# Shaping a minibinder against a DNA methyltransferase

The target is 6-O-methylguanine-DNA methyltransferase from Geotrichum candidum, or possibly one domain of it: MVSDEAAQHYQLIYAAVRAVPAGRVTTYGRIAALTGRPRNARQVGYALKHLPRAEATTTTHFSTANVPWWRIIGSGGIVSMREAVADRDRQVEALQAEGVEVNGYKVDMRQYEWVLSQAQEEAVIDRLVSLE

The starting binder is a helical miniprotein of 82 residues: MDELFRAMAEELDAEDIEDLRRELEAARRRRRREGGRSAALQREISRLRKRFKVFLSMFLRLRGESMSNAEFDAVFDALLAA

A model of the two together, with the target as the first chain:
């Protein structure tokens, strides 16, 4: 996955993940849908797995410093071993630091799932369209 | 319009582009059958417009080109109407 198309797709995924607010979660499938490829949940996971690590002083590109990868979880609220950067315990810690309750590696999606209005979705899409 | 999708499929994932084309065609057929007033159909068309906008922006970016939001909407409206 090193083609120009694949790199652009990764940028779209990272930008969409950055839109997820603190204290909320969403699924790999939901991010896939936001990037226009609703069948590509696996590719979202793969992109997060390959999220570059970055130096703390420069974050002009997408990296673990500016992409909240921990907010993306499996369907049904399952914190899984598919995380790009860290094991599931580190993901749970990151979620808990934002006030998200995690019980047995599961998040109550009725309480914590990010639900977008049409206006919020349009704002995300406009941001994705203008990436450069 | 077939030329646009063909060109997009050459630069982007061809399966994704074919899915988009197929969904657009289905929406056009459903709109003709249902008269275009269904709230469910309008929500589907809104989702499809957003998907198209993302794909077309990727395509244009790969070519060093750009398009305004109004231009994106005009292209989509033309495709849906055809």
């Amino acid at each position: 996955m090193v083609s120009d198309e694949a790199a652009q797709h990764y940028q779209l995924i990272y930008a969409a993940v950055r839109a997820v607010p603190a204290g909320r979660v969403t699924t790999y499938g939901r991010i896939a849908a936001l990037t226009g490829r609703p069948r590509n949940a696996r590719q979202v996971g793969y992109a997060l797995k390959h999220l570059p690590r970055a130096e703390a002083t420069t974050t002009t590109h997408f990296s673990t410093a500016n992409v909240p990868w921990w907010r993306i979880i499996g369907s049904g609220g399952i914190v899984s071993m598919r995380e790009a950067v860290a094991d599931r315990d580190r993901q749970v810690e990151a979620l808990q630091a934002e006030g998200v309750e995690v019980n047995g590696y599961k998040v109550d999606m009725r309480q914590y799932e990010w639900v977008l209005s049409q206006a919020q979705e349009e704002a995300v899409i406009d941001r994705l369209v203008s990436l450069e | 319009m077939d030329e646009l999708f063909r060109a997009m499929a050459e630069e982007l994932d061809a399966e994704d582009i074919e899915d988009l084309r197929r969904e657009l065609e289905a929406a056009r057929r459903r709109r003709r059958r249902e008269g275009g007033r269904s709230a469910a159909l309008q929500r589907e068309i809104s989702r499809l417009r957003k998907r198209f906008k993302v794909f077309l922006s990727m395509f244009l970016r790969l070519r060093g080109e750009s398009m305004s939001n109004a231009e994106f909407d005009a292209v989509f409206d033309a495709l849906l109407a055809a």

The site has three parts on the target: a helical stretch from Asp4 to Leu12, a segment from Leu34 to Asn40 that runs from a helix into a loop, and a helix with a short tail from Gln118 to Glu132. The starting binder has no reliable pose against it.

Nothing here has been made or tested, so every structure and binding outcome is a prediction. Each step applies one or two substitutions to the running best and is compared with it.

## The arginine loop and the binder's helix 3

Does D19E help or hurt? Neither, by prediction. In the binder's helix 2, Glu19 keeps the charge of aspartate, reaches one carbon farther and forms a salt bridge with target Arg39. The pairing makes chemical sense but brings no clear gain, so the starting design remains the running best.

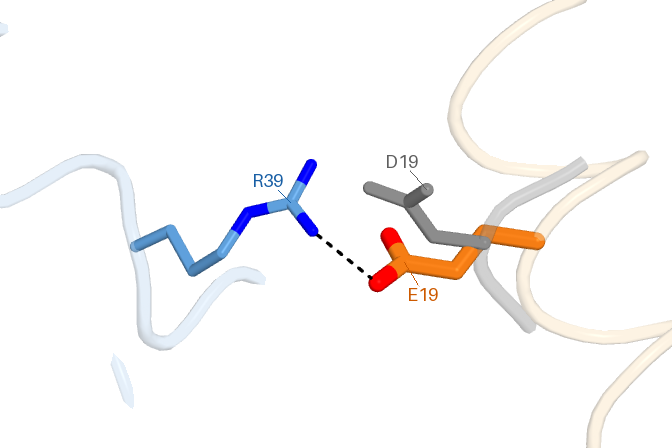
D19E beside target Arg39, with the old side chain in gray, the new one in orange and target residues in blue. Dashes in these pictures mark polar contacts in a single prediction; the discussion ignores those that don't recur across predictions.

Should D13P be a priority when choosing binders to make? Yes, predicted binding rises. Position 13 lies in the loop between the binder's first two helices, and the proline now rests against target Glu5 and Arg37 in a defined pose. Its ring may steady the loop, and removing an acid near Glu5 may relieve repulsion. Pro13 is carried forward.

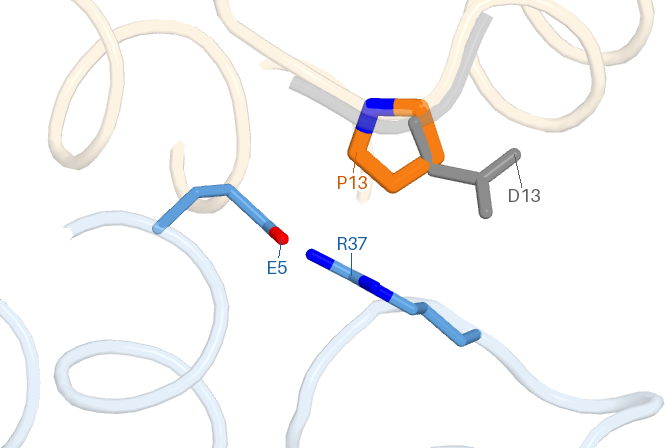
D13P with target Glu5 and Arg37.

Is R51K expected to enhance or reduce affinity? It is expected to reduce it sharply. Arg51, in the binder's helix 3, lies against target Gly36 and Pro38 and hydrogen bonds to the Gly36 backbone. With lysine, no dependable pose remains. Positive charge alone seems insufficient, perhaps because lysine lacks arginine's broad, flat end. Arg51 stays.

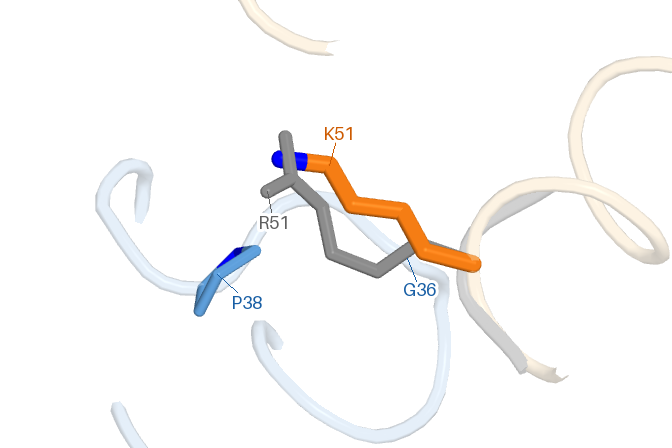
R51K drawn on the earlier design's pose, near target Gly36 and Pro38.

What would you expect from K50R/R61K? Expect stronger binding, probably. Both positions are in helix 3. Arg50 keeps the lysine's salt bridge to target Glu121 and its contact with Ile125, and also reaches Glu122, a sensible fit for this acidic patch. Lys61 touches target Gln8, as the arginine did. The gain belongs to the pair, and both enter the running best.

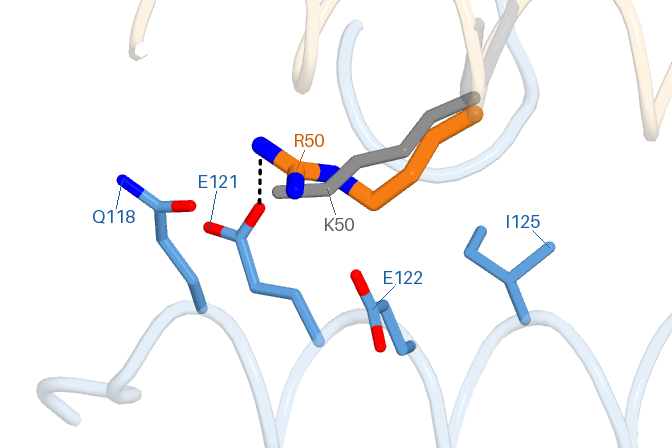
K50R with target Gln118, Glu121, Glu122 and Ile125.

Would you expect D19E/M58Q to help the binder engage the target? Yes, it should help. In helix 3, Met58 lies against target Gln8 and His9. Gln58 keeps the Gln8 contact and uses its amide to hydrogen bond with His9 and Arg37. Glu19 bridges to target Arg39 just as Asp19 does, while binder Arg49 gains a salt bridge to Glu122. Since D19E alone was neutral earlier, glutamine is the likelier contributor, though the background has changed. Both are kept.

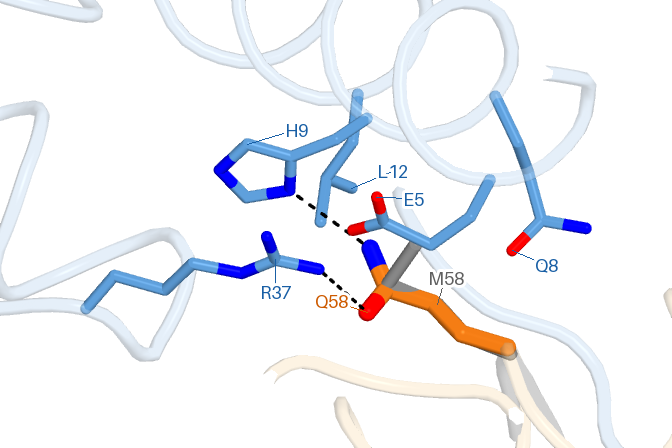
M58Q among target Glu5, Gln8, His9, Leu12 and Arg37.

Does D16Y/N69P help or hurt? It helps, according to the prediction. Asp16, in helix 2, only grazes target Arg37 and Asn40. Tyr16 spreads along the loop from Arg37 to Asn40 and hydrogen bonds to Asn40 and the Arg39 backbone, as suits a broad ring with a polar tip. In helix 4, position 69 trades a faint contact with target Glu132 for one with Ser130.

Other contacts shift too. Binder Gln58 meets target Leu12, Lys61 bonds to the Leu131 backbone, and Phe72 reaches Val129. Binder Pro13, Arg43 and Arg49 lose their respective contacts with Glu5, Gln118 and Glu122. The pair is carried forward, with the credit unassigned.

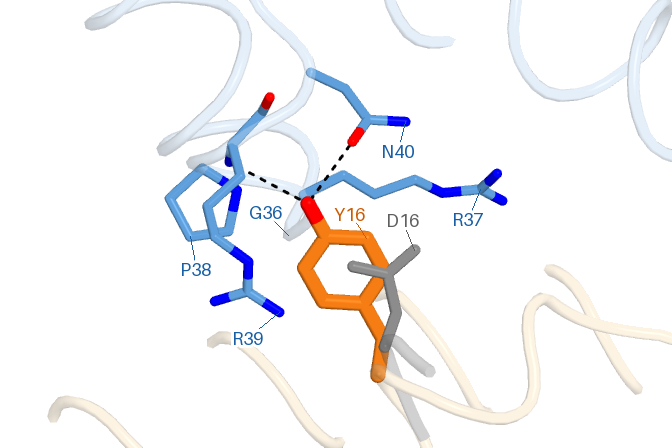
D16Y along the target loop from Gly36 to Asn40.

## Around the rim of the site

Should P13D/S46I be a priority? No, predicted binding falls steeply, and the binder no longer settles into a credible pose. Aspartate takes away the proline that rests on target Arg37, undoing an earlier gain. In helix 3, isoleucine puts a branched, greasy group where Ser46 skims the polar target residues Gln118 and Glu122. Either could contribute, and neither is kept.

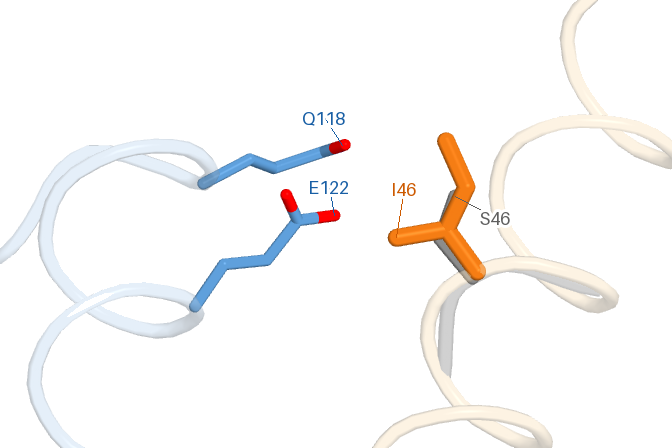
S46I drawn on the earlier design's pose, near target Gln118 and Glu122.

Is E11R/P13Y expected to enhance or reduce affinity? A large reduction is expected. Binder Glu11, in helix 1, has only a glancing contact with target Glu5, and arginine might seem a better partner for that acid. Yet with tyrosine also replacing Pro13 beside target Arg37, the pose becomes uncertain. Losing the proline is a plausible cause, although this pair cannot prove it. The running best stands.

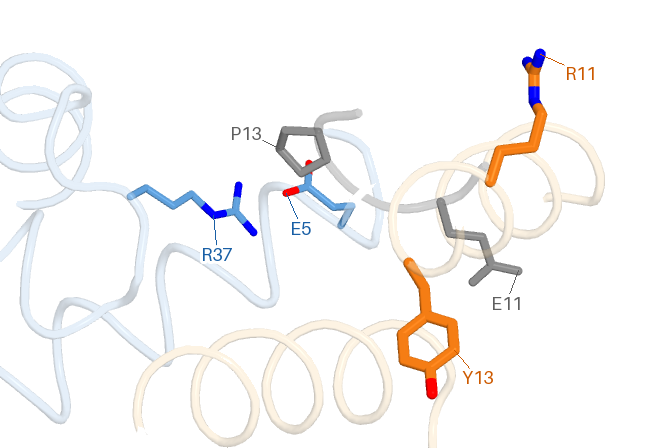
E11R/P13Y drawn on the earlier design's pose, near target Glu5 and Arg37.

What would you expect from Y16W/K61W? Expect much weaker binding, with no trustworthy pose. Binder Tyr16 covers the target's arginine loop and hydrogen bonds there, while Lys61 touches Gln8 and Leu131 and bonds to the Leu131 backbone. Tryptophan is bulkier than either and presents its polar group differently. One or both rings may fit poorly, and the pair is dropped.

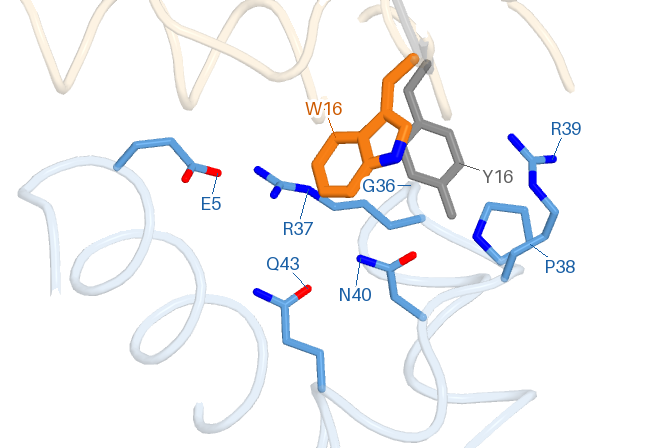
Y16W drawn on the earlier design's pose, with nearby target residues including Arg37, Pro38, Arg39 and Asn40.

Would you expect R51Y/K61R to help engagement? No, predicted engagement seems unaffected. Binder Tyr51 gives up arginine's hydrogen bond to the target's Gly36 backbone but lies against Gly36 and Pro38. Given the lysine result, a flat group may matter more here than charge. Arg61 keeps the Gln8 and Leu131 contacts, adds Val129, and bonds to the backbone of Leu128, Val129 and Leu131. These extra bonds bring no net gain, though the two effects could offset each other. The running best is unchanged.

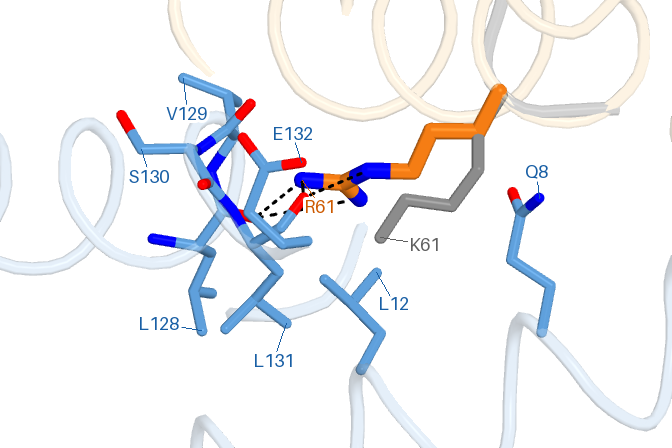
K61R with target Gln8, Leu12 and the stretch from Leu128 to Glu132.

Does E19D/L62I help or hurt? It is predicted to hurt. Binder Asp19 retains the salt bridge to target Arg39. In helix 3, however, Leu62 touches target Asp4, Glu5 and Gln8, whereas Ile62 touches only Glu5. Binder Arg51 also loses its bond to Gly36 and Gln58 its contact with Gln8, although Pro13 regains Glu5. Isoleucine branches closer to the backbone and may cover this patch less well, making it the likelier cause. Glu19 and Leu62 stay.

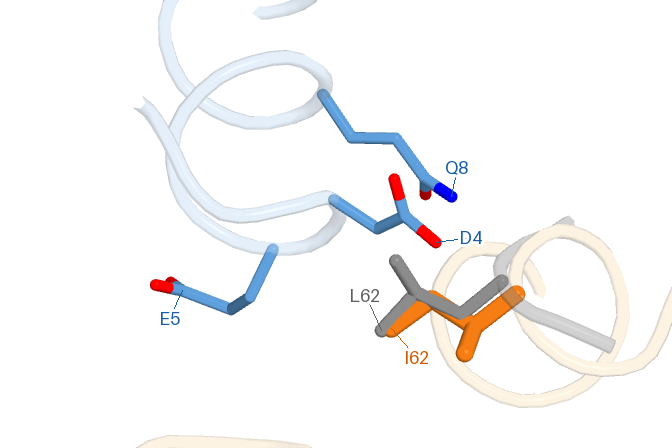
L62I against target Asp4, Glu5 and Gln8.

Should F55D/L62F be a priority? No, predicted binding drops heavily and no clear pose survives. Phe55, in helix 3, lies over target Gly36 and Arg37, and aspartate replaces that broad surface with a small charged group. Phenylalanine at binder position 62 puts a rigid ring where leucine fits against Asp4, Glu5 and Gln8. Lost coverage, crowding or both could explain the result. Neither substitution is retained.

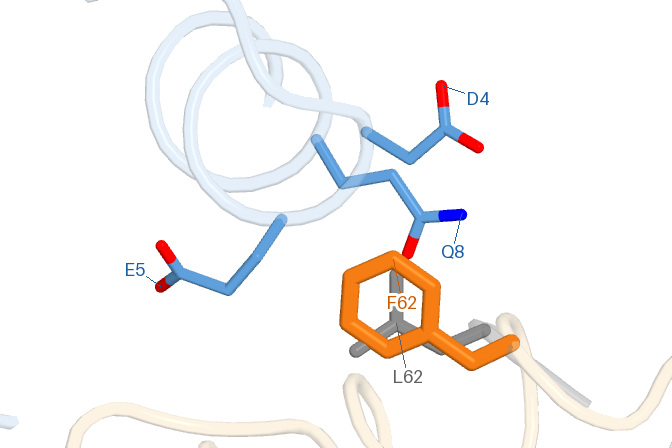
L62F drawn on the earlier design's pose, near target Asp4, Glu5 and Gln8.

## The hydrophobic patch and its surroundings

Is V54I/F72M expected to enhance or reduce affinity? It is expected to enhance it. Val54, in helix 3, touches target Thr35 and Ile125. With one more carbon, Ile54 leaves Thr35 and contacts Leu12, Ile125, Leu128 and Val129, a nonpolar cluster well suited to it. In helix 4, Met72 keeps phenylalanine's contact with Val129, and Pro69 now rests on target Asp126 and Val129. Better filling at 54 is an attractive explanation, but it is not tested alone. Both join the running best.

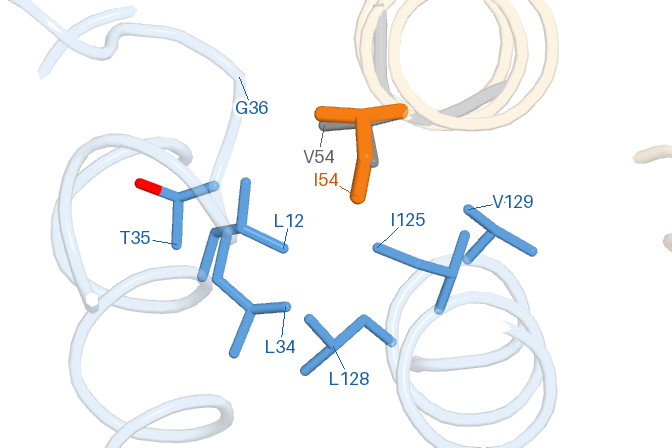
V54I with nearby target residues, including Leu12, Thr35, Ile125, Leu128 and Val129.

What would you expect from I54F/Q58I? Expect far weaker binding, as the model can no longer place the binder with confidence. Binder Ile54 sits in the nonpolar cluster, and Gln58, one helical turn away, also touches target Leu12. Phenylalanine may be too wide for the cluster, or isoleucine may suit position 58 poorly. More hydrophobic side chains do not guarantee a fit, and the pair is discarded.

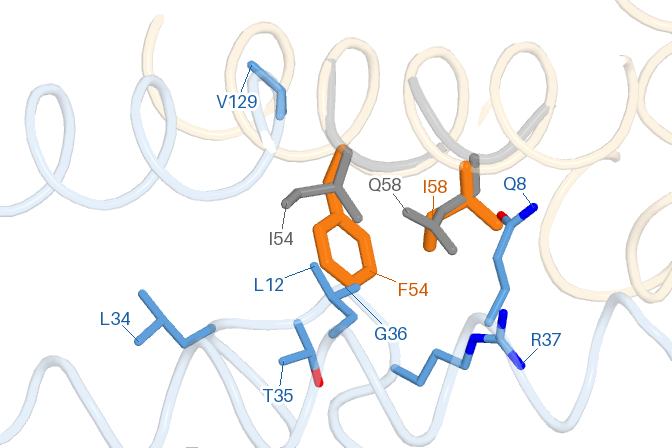
I54F/Q58I drawn on the earlier design's pose, with target residues including Gln8, Leu12, Thr35 and Val129.

Would you expect E11L/M72L to help engagement? No, the predicted effect is about nil. Binder Leu11 brushes target Glu5 as lightly as glutamate does, and Leu72 takes over methionine's contact with Val129. Binder Ser57 gains a hydrogen bond to the Val129 backbone without lifting the result. Position 72 seems to accept several nonpolar shapes. The running best keeps Glu11 and Met72.

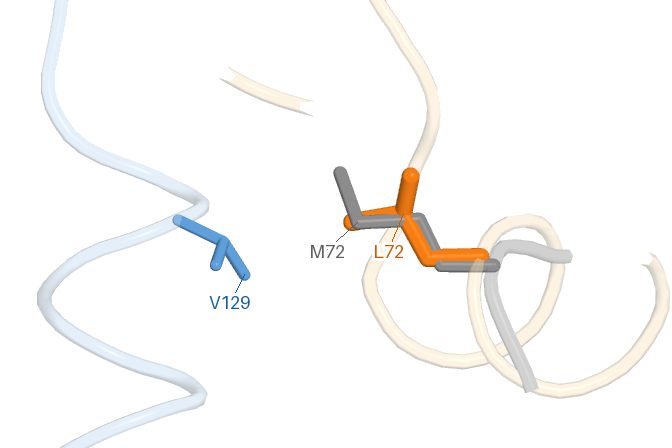
M72L beside target Val129.

Does F55Y help or hurt? Neither, in the model. Binder Tyr55 stays against target Gly36 and adds a hydrogen bond to its backbone. It no longer touches Arg37, however, and binder Ile54 loses Val129. The new bond may simply balance the lost packing. Phe55 remains.

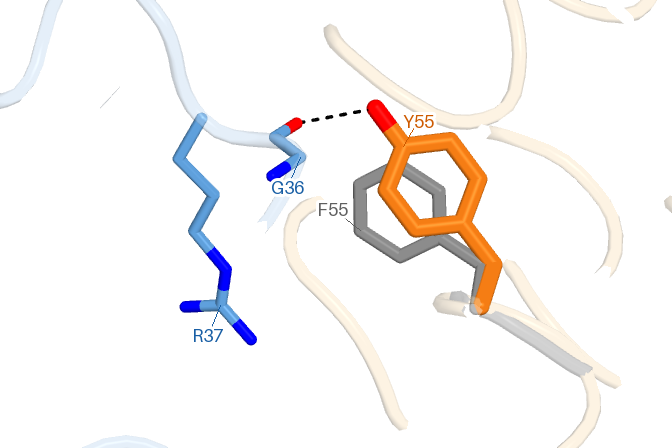
F55Y with target Gly36 and Arg37.

Should Y16D/R50K be a priority? There is no particular reason, as predicted binding is about unchanged. Binder Asp16 replaces tyrosine's extensive loop contacts with a salt bridge to target Arg39. Lys50 preserves arginine's contacts with Glu121 and Ile125, salt bridge included, and binder Arg51 gains packing against Gly36.

Both substitutions restore starting residues, so Tyr16 and Arg50 appear dispensable by this stage, despite arriving in successful pairs. At 16, charge pairing may stand in for surface coverage. The running best nevertheless keeps both.

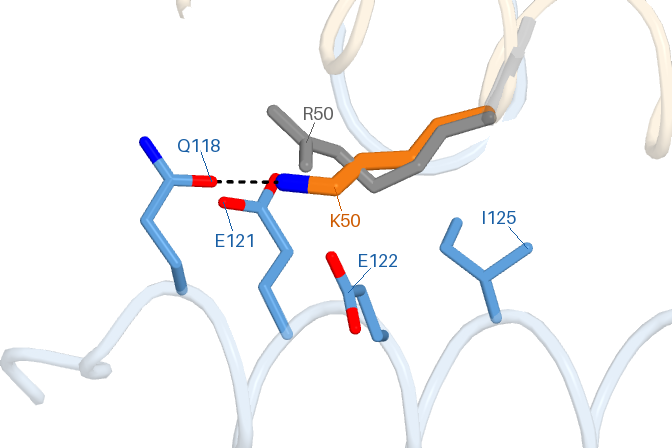
R50K with target Gln118, Glu121, Glu122 and Ile125.

Is E15D/I54M expected to enhance or reduce affinity? It is expected to do neither. In helix 2, the shorter Asp15 still forms glutamate's salt bridge with target Arg39. Binder Met54 keeps isoleucine's contacts with Leu12, Ile125, Leu128 and Val129 and adds Thr35. A flexible nonpolar chain apparently fits this cluster about as well as isoleucine. Neither substitution is adopted.

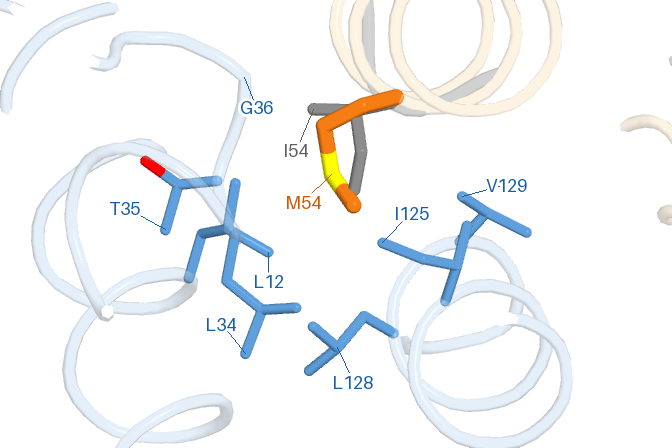
I54M with nearby target residues, including Leu12, Thr35, Ile125, Leu128 and Val129.

What would you expect from K61L? Expect roughly unchanged binding. Binder Lys61 now lies against target Gln8 and Glu132, and leucine touches the same residues, while binder Gln58 gains a hydrogen bond to Gln8. This suggests that the carbon chain at 61 supplies the contact and its charge is optional. Lys61 stays.

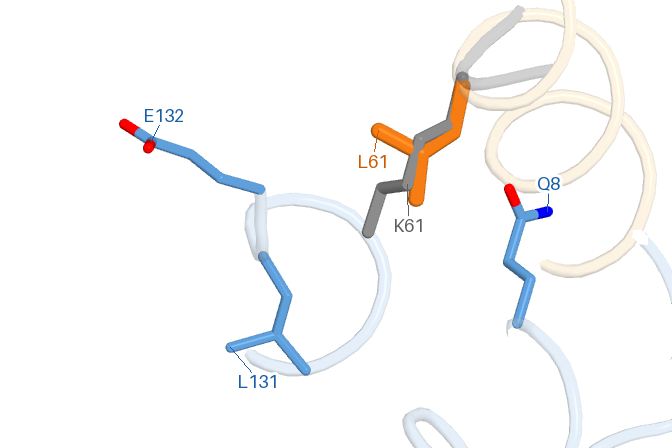
K61L with target Gln8, Leu131 and Glu132.

## The assembled interface

The best design overall is the one produced by V54I/F72M, carrying D13P/D16Y/D19E/K50R/V54I/M58Q/R61K/N69P/F72M relative to the start. It is predicted to bind far better than the starting design, and its interface is modelled with confidence.

Its sequence is: MDELFRAMAEELPAEYIEELRRELEAARRRRRREGGRSAALQREISRLRRRFKIFLSQFLKLRGESMSPAEMDAVFDALLAA

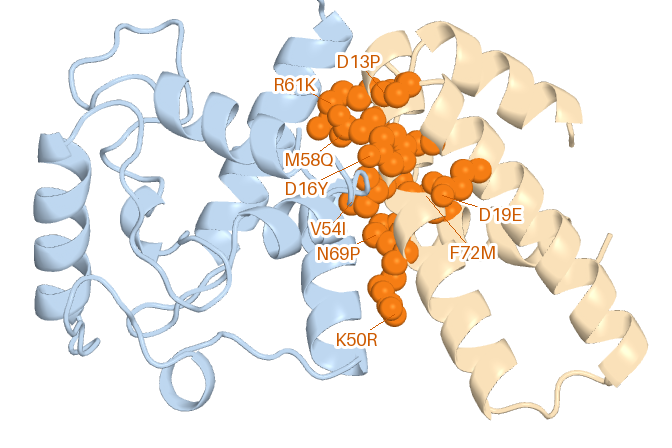
The whole final complex, with the target in pale blue, the binder in pale orange and side chains that differ from the start as orange spheres.

## What this target wants

At the center, the predictions favor a medium-sized nonpolar residue, isoleucine or methionine, at binder position 54 against target Leu12, Ile125, Leu128 and Val129. Around it, binder Gln58 covers Leu12, while Ser57, Pro69 and methionine or leucine at 72 surround Val129. Leucine is the favored choice at 62, facing Asp4, Glu5 and Gln8. Position 61 accepts lysine or leucine, and probably arginine.

At the target's arginine loop, the predictions favor binder Pro13 against Arg37, the only substitution to improve the design on its own. They also favor flat side chains near Gly36: phenylalanine or tyrosine at 55, and arginine or possibly tyrosine at 51. Acids at 15 and 19 pair with target Arg39, and position 16 can use tyrosine or aspartate. At the target's acidic patch, arginine or lysine at binder position 50 pairs with Glu121, and Lys53 pairs with Asp126.

The clearest single substitution to avoid is R51K. The predictions also discourage replacing Pro13, placing isoleucine at 46, 58 or 62, placing aspartate at 55, and introducing tryptophan at 16 or 61 or phenylalanine at 54 or 62. Those warnings, like the one against arginine at 11, come from paired substitutions, so each is less certain individually. Extra hydrogen bonds do not reliably raise predicted affinity here, and preserving the fit of the packed side chains appears to be the safer guide.